Student: The target is a Phytophthora protein containing a plant-type leucine-rich repeat N-terminal domain: MMVIKHCPLVDIPDTFNEFHQLISVKVYNSTIVEWRESAAITNTNHPAFLSLMLVRTNMTNGELPAGFQSSDPPLNLYDYEFCITNLREVPDDLDVKWLTGSYVIIEYSQLQTVPQALLRIMPPYFSLIGNPISELPPEIFEIEGLTDLGIGDTNIRELPHNVTQLSLTLTSIYVEGTSISYFWSWTDEILGRESVRNVPRAIYAGNTVYCGDLEKILTKSANSFGAVPNPDYSSRLMDPVEAGLEGNIWSFVDCNPAVSGISGPLYPLAAEDHQSGIRS

The starting minibinder is: DDDKLKLALLAAPNAPLIIIDGDPGDDDDDLNVRLIGFDDDDDDDDFEDRFEKLFELHFDFFFPGYDDEDRYDDIYERMLSVYKKVYGDDD

Modelled complex:
């Protein structure tokens, strides 16, 4: 295992290829100037490699280094976790490089759209929290094997209406800190999966217009959601009183605000900052 | 910084944990390399005991604050699978 932290000029030498038992790399509070193909993370040199993590880390031009997109990926590399990076794009062929079913967490980065290559990876654990994304393709909810989807702290105002092949495994959606004010009827299919999976909630929606309205309705400070009525809305989430969920809605939806009004990443950033931010 | 990194990488390629710390609060040219190994070498440590130590070290340093039991079990099983392939020792 290798941790690189507080290094403003990371240039990985070819001697990296000698680390045949390397299981993981974390880069924290650093700048990757160069991680070239000749020093790439590969199955030939790093057959035990499982996880790549970049935290509070910049990369040259906001682009994925050649070292992270080898055409010989480690066969056991399944976990990509980026939090607070300048990553602005990924290659259109990344799904040929990163293995199908890999976990993909790219949070508080500079992605302006959902990269199609990431959808083709089919991540079961997928987060784009904190990216400047304004629209979601319906296909993001249709990913085979998807269980957890993080899209909080983005610029979205709604989920896509035309989700027609909703993932059978999608259990938890994280929309905290968005301007979402309503949910479509297809979201009703997710409610209850959290109990089967033994996870806390189906929908995390703290710091949203939806949660603001819901709390007013349940405390009798308002009669209805502010969103214009639509017959295609979720009957359970948009009319919990009529659905008989007035006492139970909180078992499906988490409206708790994040500390200081920030929704927060799925990456355990506070624990990471505590561990990696301290000097000896 | 490149020369220190190259020297550190050559010195202990199989250390369980390598920490390369640039320490931005000190001299700009200082690069601290920490090699964290297993403290005691119980001569009779078997494959399972060595794995459990490596897993605990990996989980503590790479997954701080994780309390999702499904992720914990998934990381454990994936790491065990890799450890068997690389070390090939079931004692």
């Amino acid at each position: 295992m290798m941790v690189i932290k507080h290094c403003p000029l990371v240039d990985i030498p070819d001697t990296f290829n000698e680390f045949h038992q390397l299981i993981s790399v974390k880069v924290y509070n650093s700048t990757i100037v160069e991680w070239r193909e000749s020093a790439a993370i590969t199955n030939t040199n790093h057959p035990a490699f499982l996880s790549l993590m970049l935290v509070r880390t910049n990369m040259t031009n906001g682009e994925l280094p050649a070292g992270f997109q080898s055409s010989d990926p480690p066969l056991n590399l399944y976990d990509y976790e980026f939090c607070i990076t300048n990553l602005r794009e990924v290659p259109d062929d990344l799904d040929v490089k990163w293995l199908t079913g890999s976990y993909v967490i790219i949070e508080y980065s500079q992605l302006q759209t959902v990269p199609q290559a990431l959808l083709r990876i089919m991540p079961p654990y997928f987060s784009l929290i904190g990216n400047p994304i304004s629209e979601l393709p319906p296909e993001i909810f249709e990913i085979e094997g998807l269980t957890d989807l993080g899209i909080g702290d983005t610029n979205i105002r709604e989920l896509p209406h035309n989700v027609t092949q909703l993932s059978l495994t999608l259990t938890s959606i994280y929309v905290e800190g968005t301007s979402i004010s309503y949910f479509w009827s297809w979201t009703d299919e997710i409610l209850g999966r959290e109990s089967v999976r033994n996870v806390p909630r189906a929908i995390y929606a703290g710091n949203t217009v939806y949660c603001g309205d819901l709390e007013k309705i349940l405390t009798k400070s308002a009669n209805s959601f502010g969103a214009v009525p639509n017959p295609d809305y979720s009957s359970r989430l948009m009319d919990p009183v009529e659905a008989g969920l007035e006492g139970n809605i909180w078992s499906f939806v988490d409206c708790n605000p994040a500390v200081s009004g920030i929704s927060g990443p799925l990456y355990p950033l506070a624990a990471e900052d505590h561990q990696s931010g301290i000097r000896s | 910084d490149d020369d220190k990194l190259k020297l550190a990488l050559l010195a202990a390629p199989n250390a369980p944990l390598i920490i390369i710390d640039g320490d931005p609060g000190d001299d700009d040219d200082d690069l601290n390399v920490r090699l964290i190994g297993f403290d005691d070498d119980d001569d009779d440590d078997d494959f399972e005991d060595r794995f459990e130590k490596l897993f605990e070290l990996h989980f503590d340093f790479f997954f701080p604050g994780y309390d999702d039991e499904d992720r914990y079990d998934d990381i454990y099983e994936r790491m065990l699978s890799v450890y068997k392939k690389v070390y090939g020792d079931d004692d």

Where do they meet?

Tutor: The binder's first helix covers target Pro13 and Phe19, and its strand pairs with target Met1 to Lys5. Its second and third helices lie across the neighbouring sheet and loops. All structures and binding effects here are computed, not measured.

Student: Give a verdict on mutating binder phenylalanine 62 to glutamine, lysine 85 to arginine and tyrosine 87 to arginine: tighter, looser or the same?

Tutor: Looser, by prediction. No reliable pose emerges. Second-helix Phe62 originally nestles among target Met1, Val3 and Met53, so losing its ring may matter, but the third-helix mutations could also contribute.

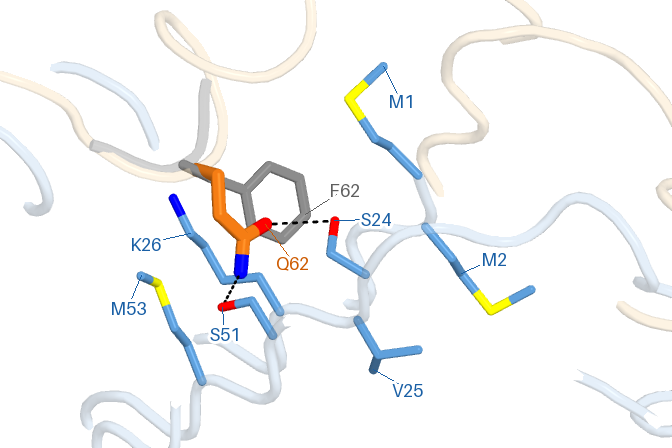
Phenylalanine 62 to glutamine near target Met1, Lys26 and Met53, with the old side chain gray, the new orange and target residues blue. Only one of the repeated predictions is pictured each time, with dashes for its possible hydrogen bonds; the discussion ignores those that don't recur across predictions.

Student: Does leucine 9 to phenylalanine make a weaker or stronger partner?

Tutor: Stronger, the predictions say, and it becomes the running best. This first-helix position keeps target Met2, Pro13 and Phe19 and adds Ile12, Thr15 and Phe16. The larger ring probably fills this hydrophobic patch better.

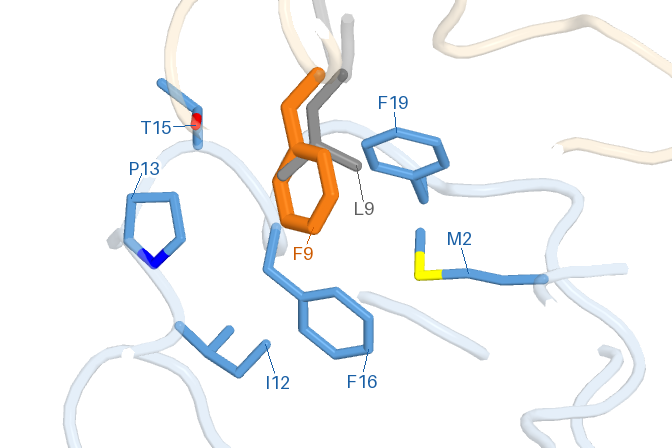
Leucine 9 to phenylalanine among target Met2, Phe16 and Phe19.

Student: With arginine 71 to lysine, would binding suffer?

Tutor: Yes, predicted binding suffers. On the third helix, lysine keeps the salt bridge to target Glu81 but loses contact with Tyr103. Arginine's flat guanidinium group may suit that aromatic neighbour better.

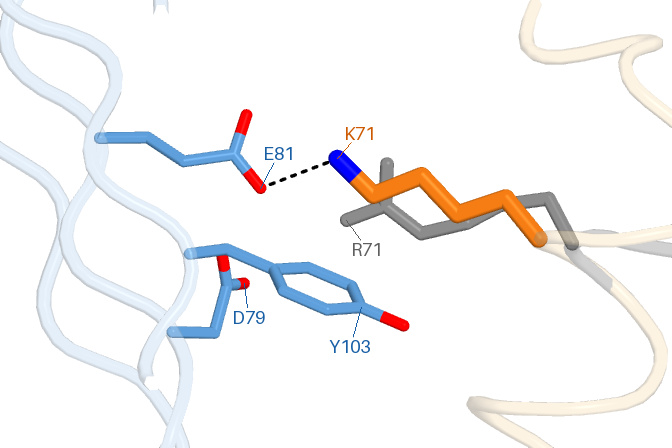
Arginine 71 to lysine beside target Glu81 and Tyr103.

Student: Do phenylalanine 9 to leucine, proline 16 to valine, leucine 57 to phenylalanine and phenylalanine 62 to lysine compromise recognition?

Tutor: Yes, severely in the model. No dependable pose remains. Both well-packed rings go, and binder Pro16 and Leu57, which contact target Met1, change too, so the cause is unresolved.

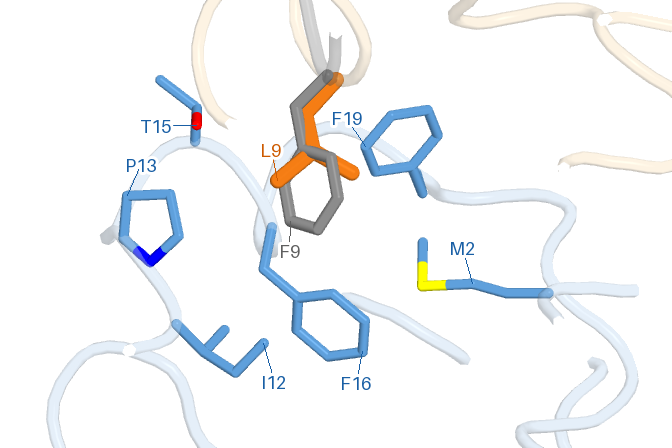
Phenylalanine 9 to leucine near target Met2, Phe16 and Phe19.

Student: Your verdict on leucine 54 to valine?

Tutor: Looser, as computed. Leucine on the second helix rests against target Ile23, whereas valine only grazes Ile23 and Met1. It seems too short.

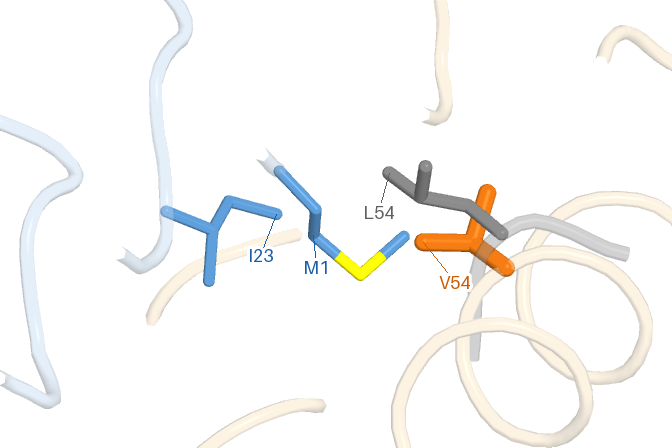
Leucine 54 to valine beside target Met1 and Ile23.

Student: Is phenylalanine 61 to histidine weaker or stronger?

Tutor: Stronger, it appears from the prediction, so this is the running best. Both second-helix residues hydrogen-bond through their backbone to target Lys26, leaving the gain unexplained by contacts.

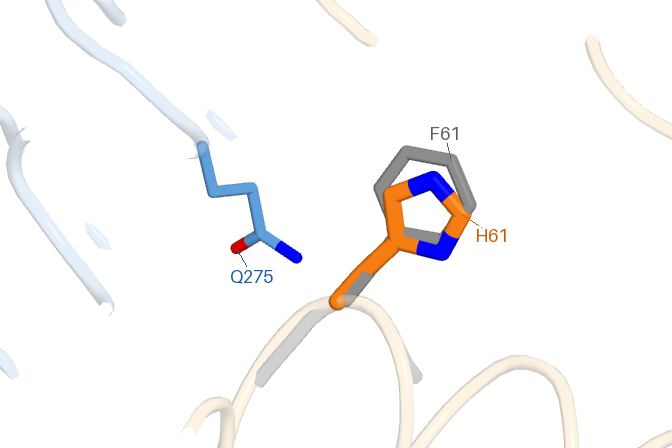
Phenylalanine 61 to histidine near target Gln275.

Student: Would aspartate 2 to serine, lysine 6 to glutamate, phenylalanine 9 to leucine and histidine 61 to tyrosine hurt binding?

Tutor: Yes, binding is expected to weaken. Binder Ser2 removes a like charge near target Asp11, while Glu6 and Tyr61 keep their predecessors' contacts. Leu9 gives up target Ile12, Thr15 and Phe16, a plausible cause given the earlier single mutation.

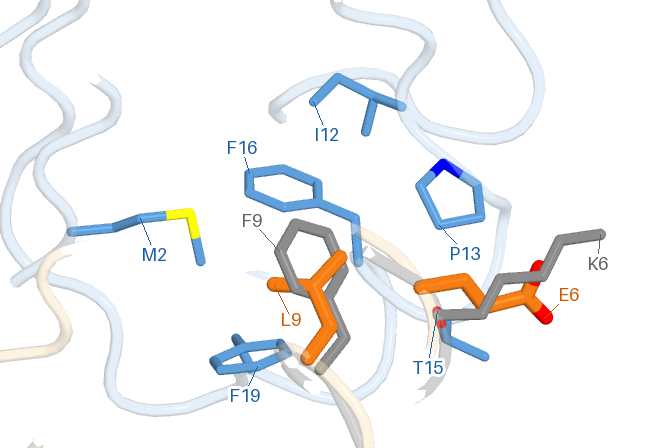
Phenylalanine 9 to leucine and lysine 6 to glutamate near target Pro13 and Phe19.

Student: Is recognition compromised by proline 13 to leucine, aspartate 23 to glutamate and aspartate 28 to methionine?

Tutor: No, modelled recognition improves, and all three join the running best. First-helix Leu13 settles against target Glu18 and Phe19, which proline only brushes. In the binder's loop, Met28 gains target Cys7, Pro8 and Leu9, while Glu23 stays peripheral. Added nonpolar contact may help, though no mutation is isolated.

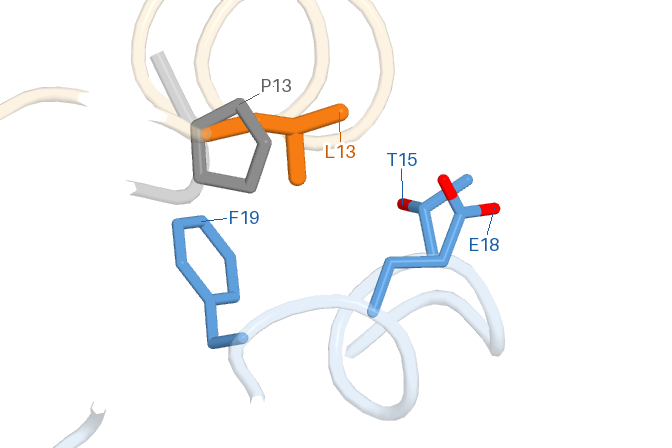
Proline 13 to leucine beside target Glu18 and Phe19.

Student: Tighter, looser or the same for leucine 17 to valine, leucine 57 to tryptophan and phenylalanine 63 to leucine?

Tutor: Much looser, by prediction. Binder Trp57 and Leu63 retain target Met1 and Met53 respectively, but the strand's Val17 scarcely reaches Met1. Binder Leu54 and His58 lose target Ile23, suggesting disturbed second-helix packing.

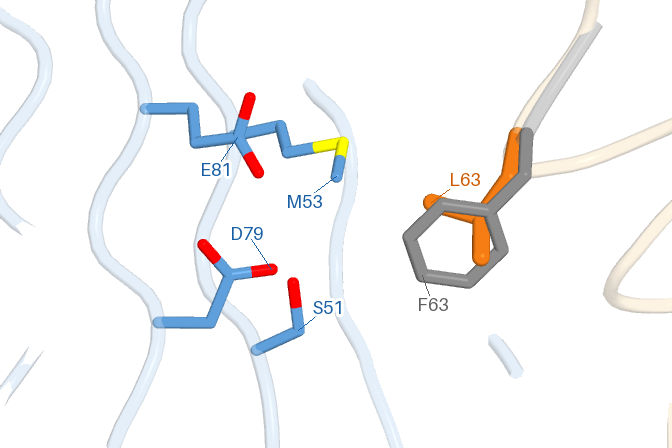
Phenylalanine 63 to leucine near target Met53 and Glu81.

Student: Do phenylalanine 9 to tyrosine, isoleucine 20 to leucine, histidine 61 to leucine and valine 82 to alanine give a weaker or stronger partner?

Tutor: Far weaker, as computed. Binder Tyr9 loses target Ile12, Pro13 and Phe16, perhaps because its hydroxyl fits poorly. Third-helix Ala82 loses target Ala48 and Leu50. Binder Leu20 and Leu61 keep their backbone bonds, but blame cannot be apportioned.

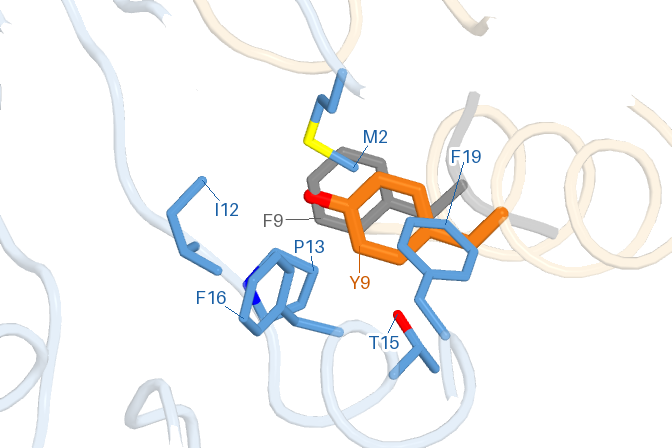
Phenylalanine 9 to tyrosine among target Ile12, Pro13 and Phe16.

Student: Would binding suffer with leucine 17 to phenylalanine?

Tutor: Yes, the model expects so. The ring still touches target Met1, but binder Leu57 loses Met1, and binder Leu54 loses target Ile23. Extra bulk on the strand may crowd the second helix.

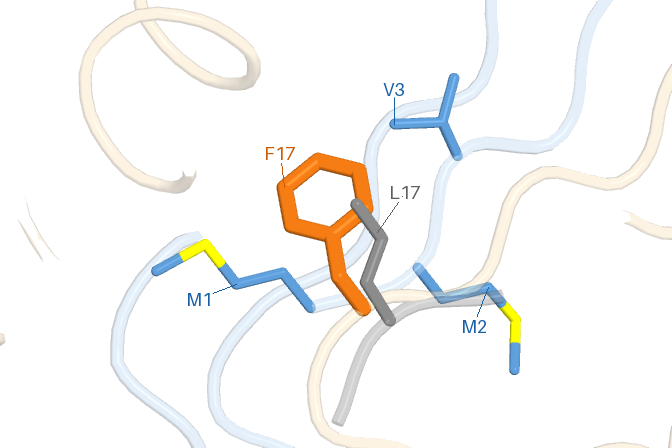
Leucine 17 to phenylalanine beside target Met1 and Val3.

Student: Do proline 16 to methionine, isoleucine 20 to tryptophan, aspartate 74 to valine and valine 82 to tyrosine compromise recognition?

Tutor: Yes, predicted recognition falls sharply. No credible pose is found. Large rings might not fit where binder Ile20 meets target Ile4 and binder Val82 meets target Leu50. Valine also cannot replace binder Asp74's hydrogen bond to target Tyr103.

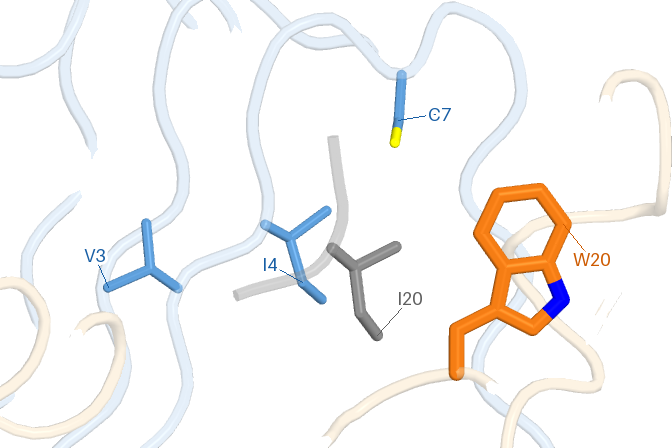
Isoleucine 20 to tryptophan, laid onto the earlier design's pose, near target Val3, Ile4 and Cys7.

Student: What is the verdict on glycine 22 to glutamine?

Tutor: Looser, in the model. Just past the binder's strand, glutamine gains target Cys7 and Pro8 but loses the backbone bond to Lys5, and binder Asp21 loses its salt bridge there. Glycine's flexibility probably permits that pairing.

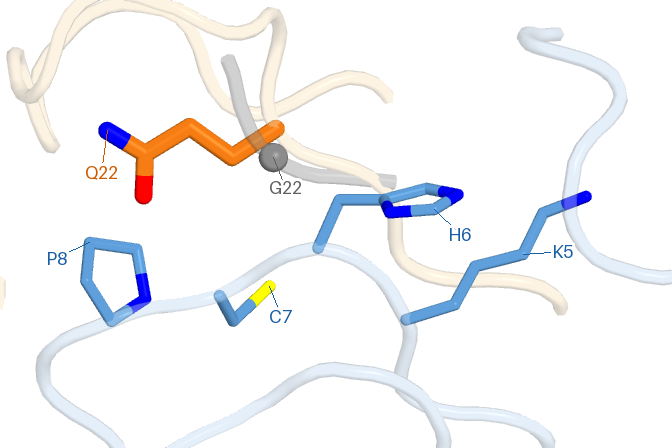
Glycine 22 to glutamine near target Lys5, Cys7 and Pro8.

Student: Is isoleucine 18 to alanine weaker or stronger?

Tutor: Apparently neither; predicted binding is about level, and the running best stands. Alanine loses target Met2 but preserves the strand's backbone bonds to Met1 and Val3, which seem to matter more.

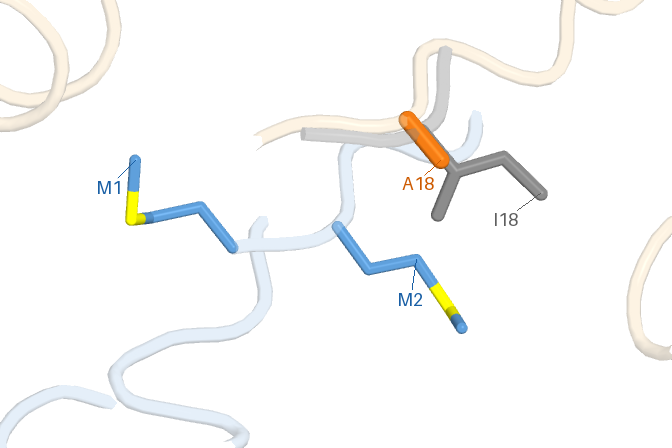
Isoleucine 18 to alanine beside target Met1 and Met2.

Student: Would arginine 78 to lysine, valine 82 to isoleucine and tyrosine 87 to phenylalanine cost any binding?

Tutor: Yes, a great deal, as modelled. On the third helix, Lys78 keeps target Tyr78, and Ile82 keeps target Ala48, Leu50 and Asn76. Phe87 lacks the hydroxyl that bonds to target Gln21, though that may not explain so large a drop.

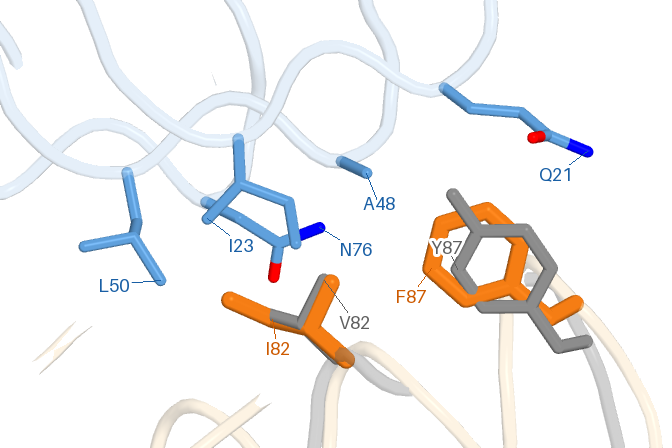
Valine 82 to isoleucine and tyrosine 87 to phenylalanine near target Gln21, Ala48 and Leu50.

Student: Does recognition suffer with leucine 17 to glutamate, glutamate 23 to asparagine, phenylalanine 62 to tyrosine and aspartate 74 to glutamate?

Tutor: Yes, the computed loss is large. The pose becomes uncertain. Binder Glu17 would put charge beside target Met1, and binder Tyr62 a hydroxyl into a closely packed site, but neither is tested alone.

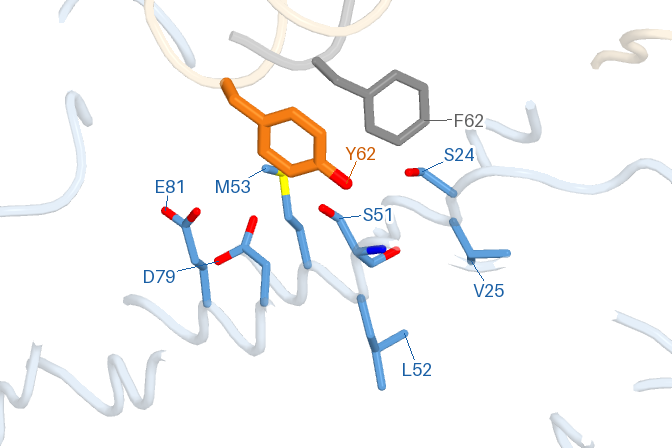
Phenylalanine 62 to tyrosine, laid onto the earlier design's pose, near target Ser24, Val25 and Met53.

Student: And the verdict on lysine 6 to glutamate, isoleucine 18 to valine, glutamate 56 to lysine and valine 86 to leucine?

Tutor: Tighter, by prediction, making this the running best. Binder Glu6 keeps target Pro13 and Thr15, Val18 preserves the strand pairing, and Lys56 makes no lasting contact. Binder Leu86 keeps target Ala48 but loses Pro47. Elsewhere, binder Ala12 gains target Phe19 and binder Phe62 gains target Met53, but the cause remains unclear.

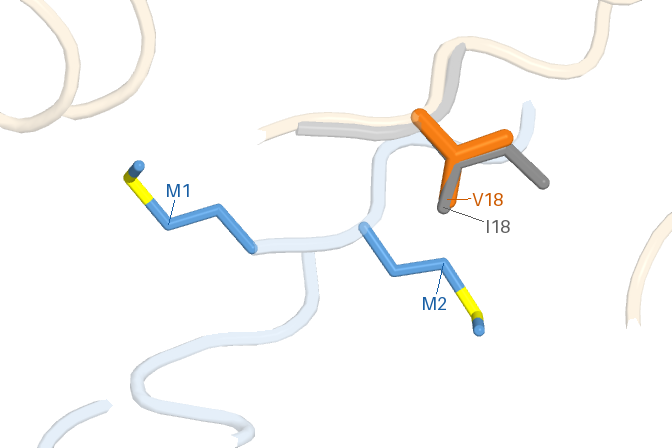
Isoleucine 18 to valine beside target Met1 and Met2.

Student: Which design is best overall?

Tutor: That one, with a confidently modelled interface and far better predicted binding than the start: DDDKLELAFLAALNAPLVIIDGEPGDDMDDLNVRLIGFDDDDDDDDFEDRFEKLFKLHFDHFFPGYDDEDRYDDIYERMLSVYKKLYGDDD

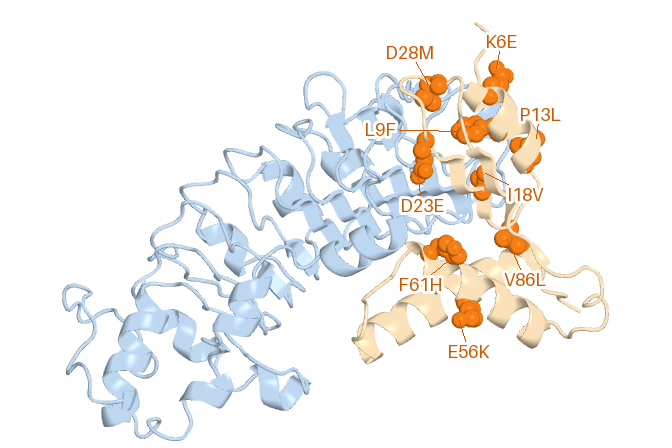
The final complex, with the target pale blue, the binder pale orange and side chains differing from the start as orange spheres.

Student: What does this target want from a binder?

Tutor: The predictions favor a strand paired with target Met1 to Lys5 and flanked by fitted hydrophobic side chains. On the binder, single mutations support Phe9 in the patch around target Phe16 and Phe19, Leu17 against Met1, and Leu54 against Ile23. They also support Gly22 after the strand, histidine at 61, and Arg71 bridging target Glu81 and Tyr103. Position 18 tolerates smaller side chains.

Grouped mutations suggest, less firmly, nonpolar residues at binder positions 13 and 28, and keeping Phe62, Asp74, Val82 and Tyr87. The predictions argue against shortening 54 or 71, enlarging 17 or 22 and, more tentatively, adding polar groups at 9 or 62.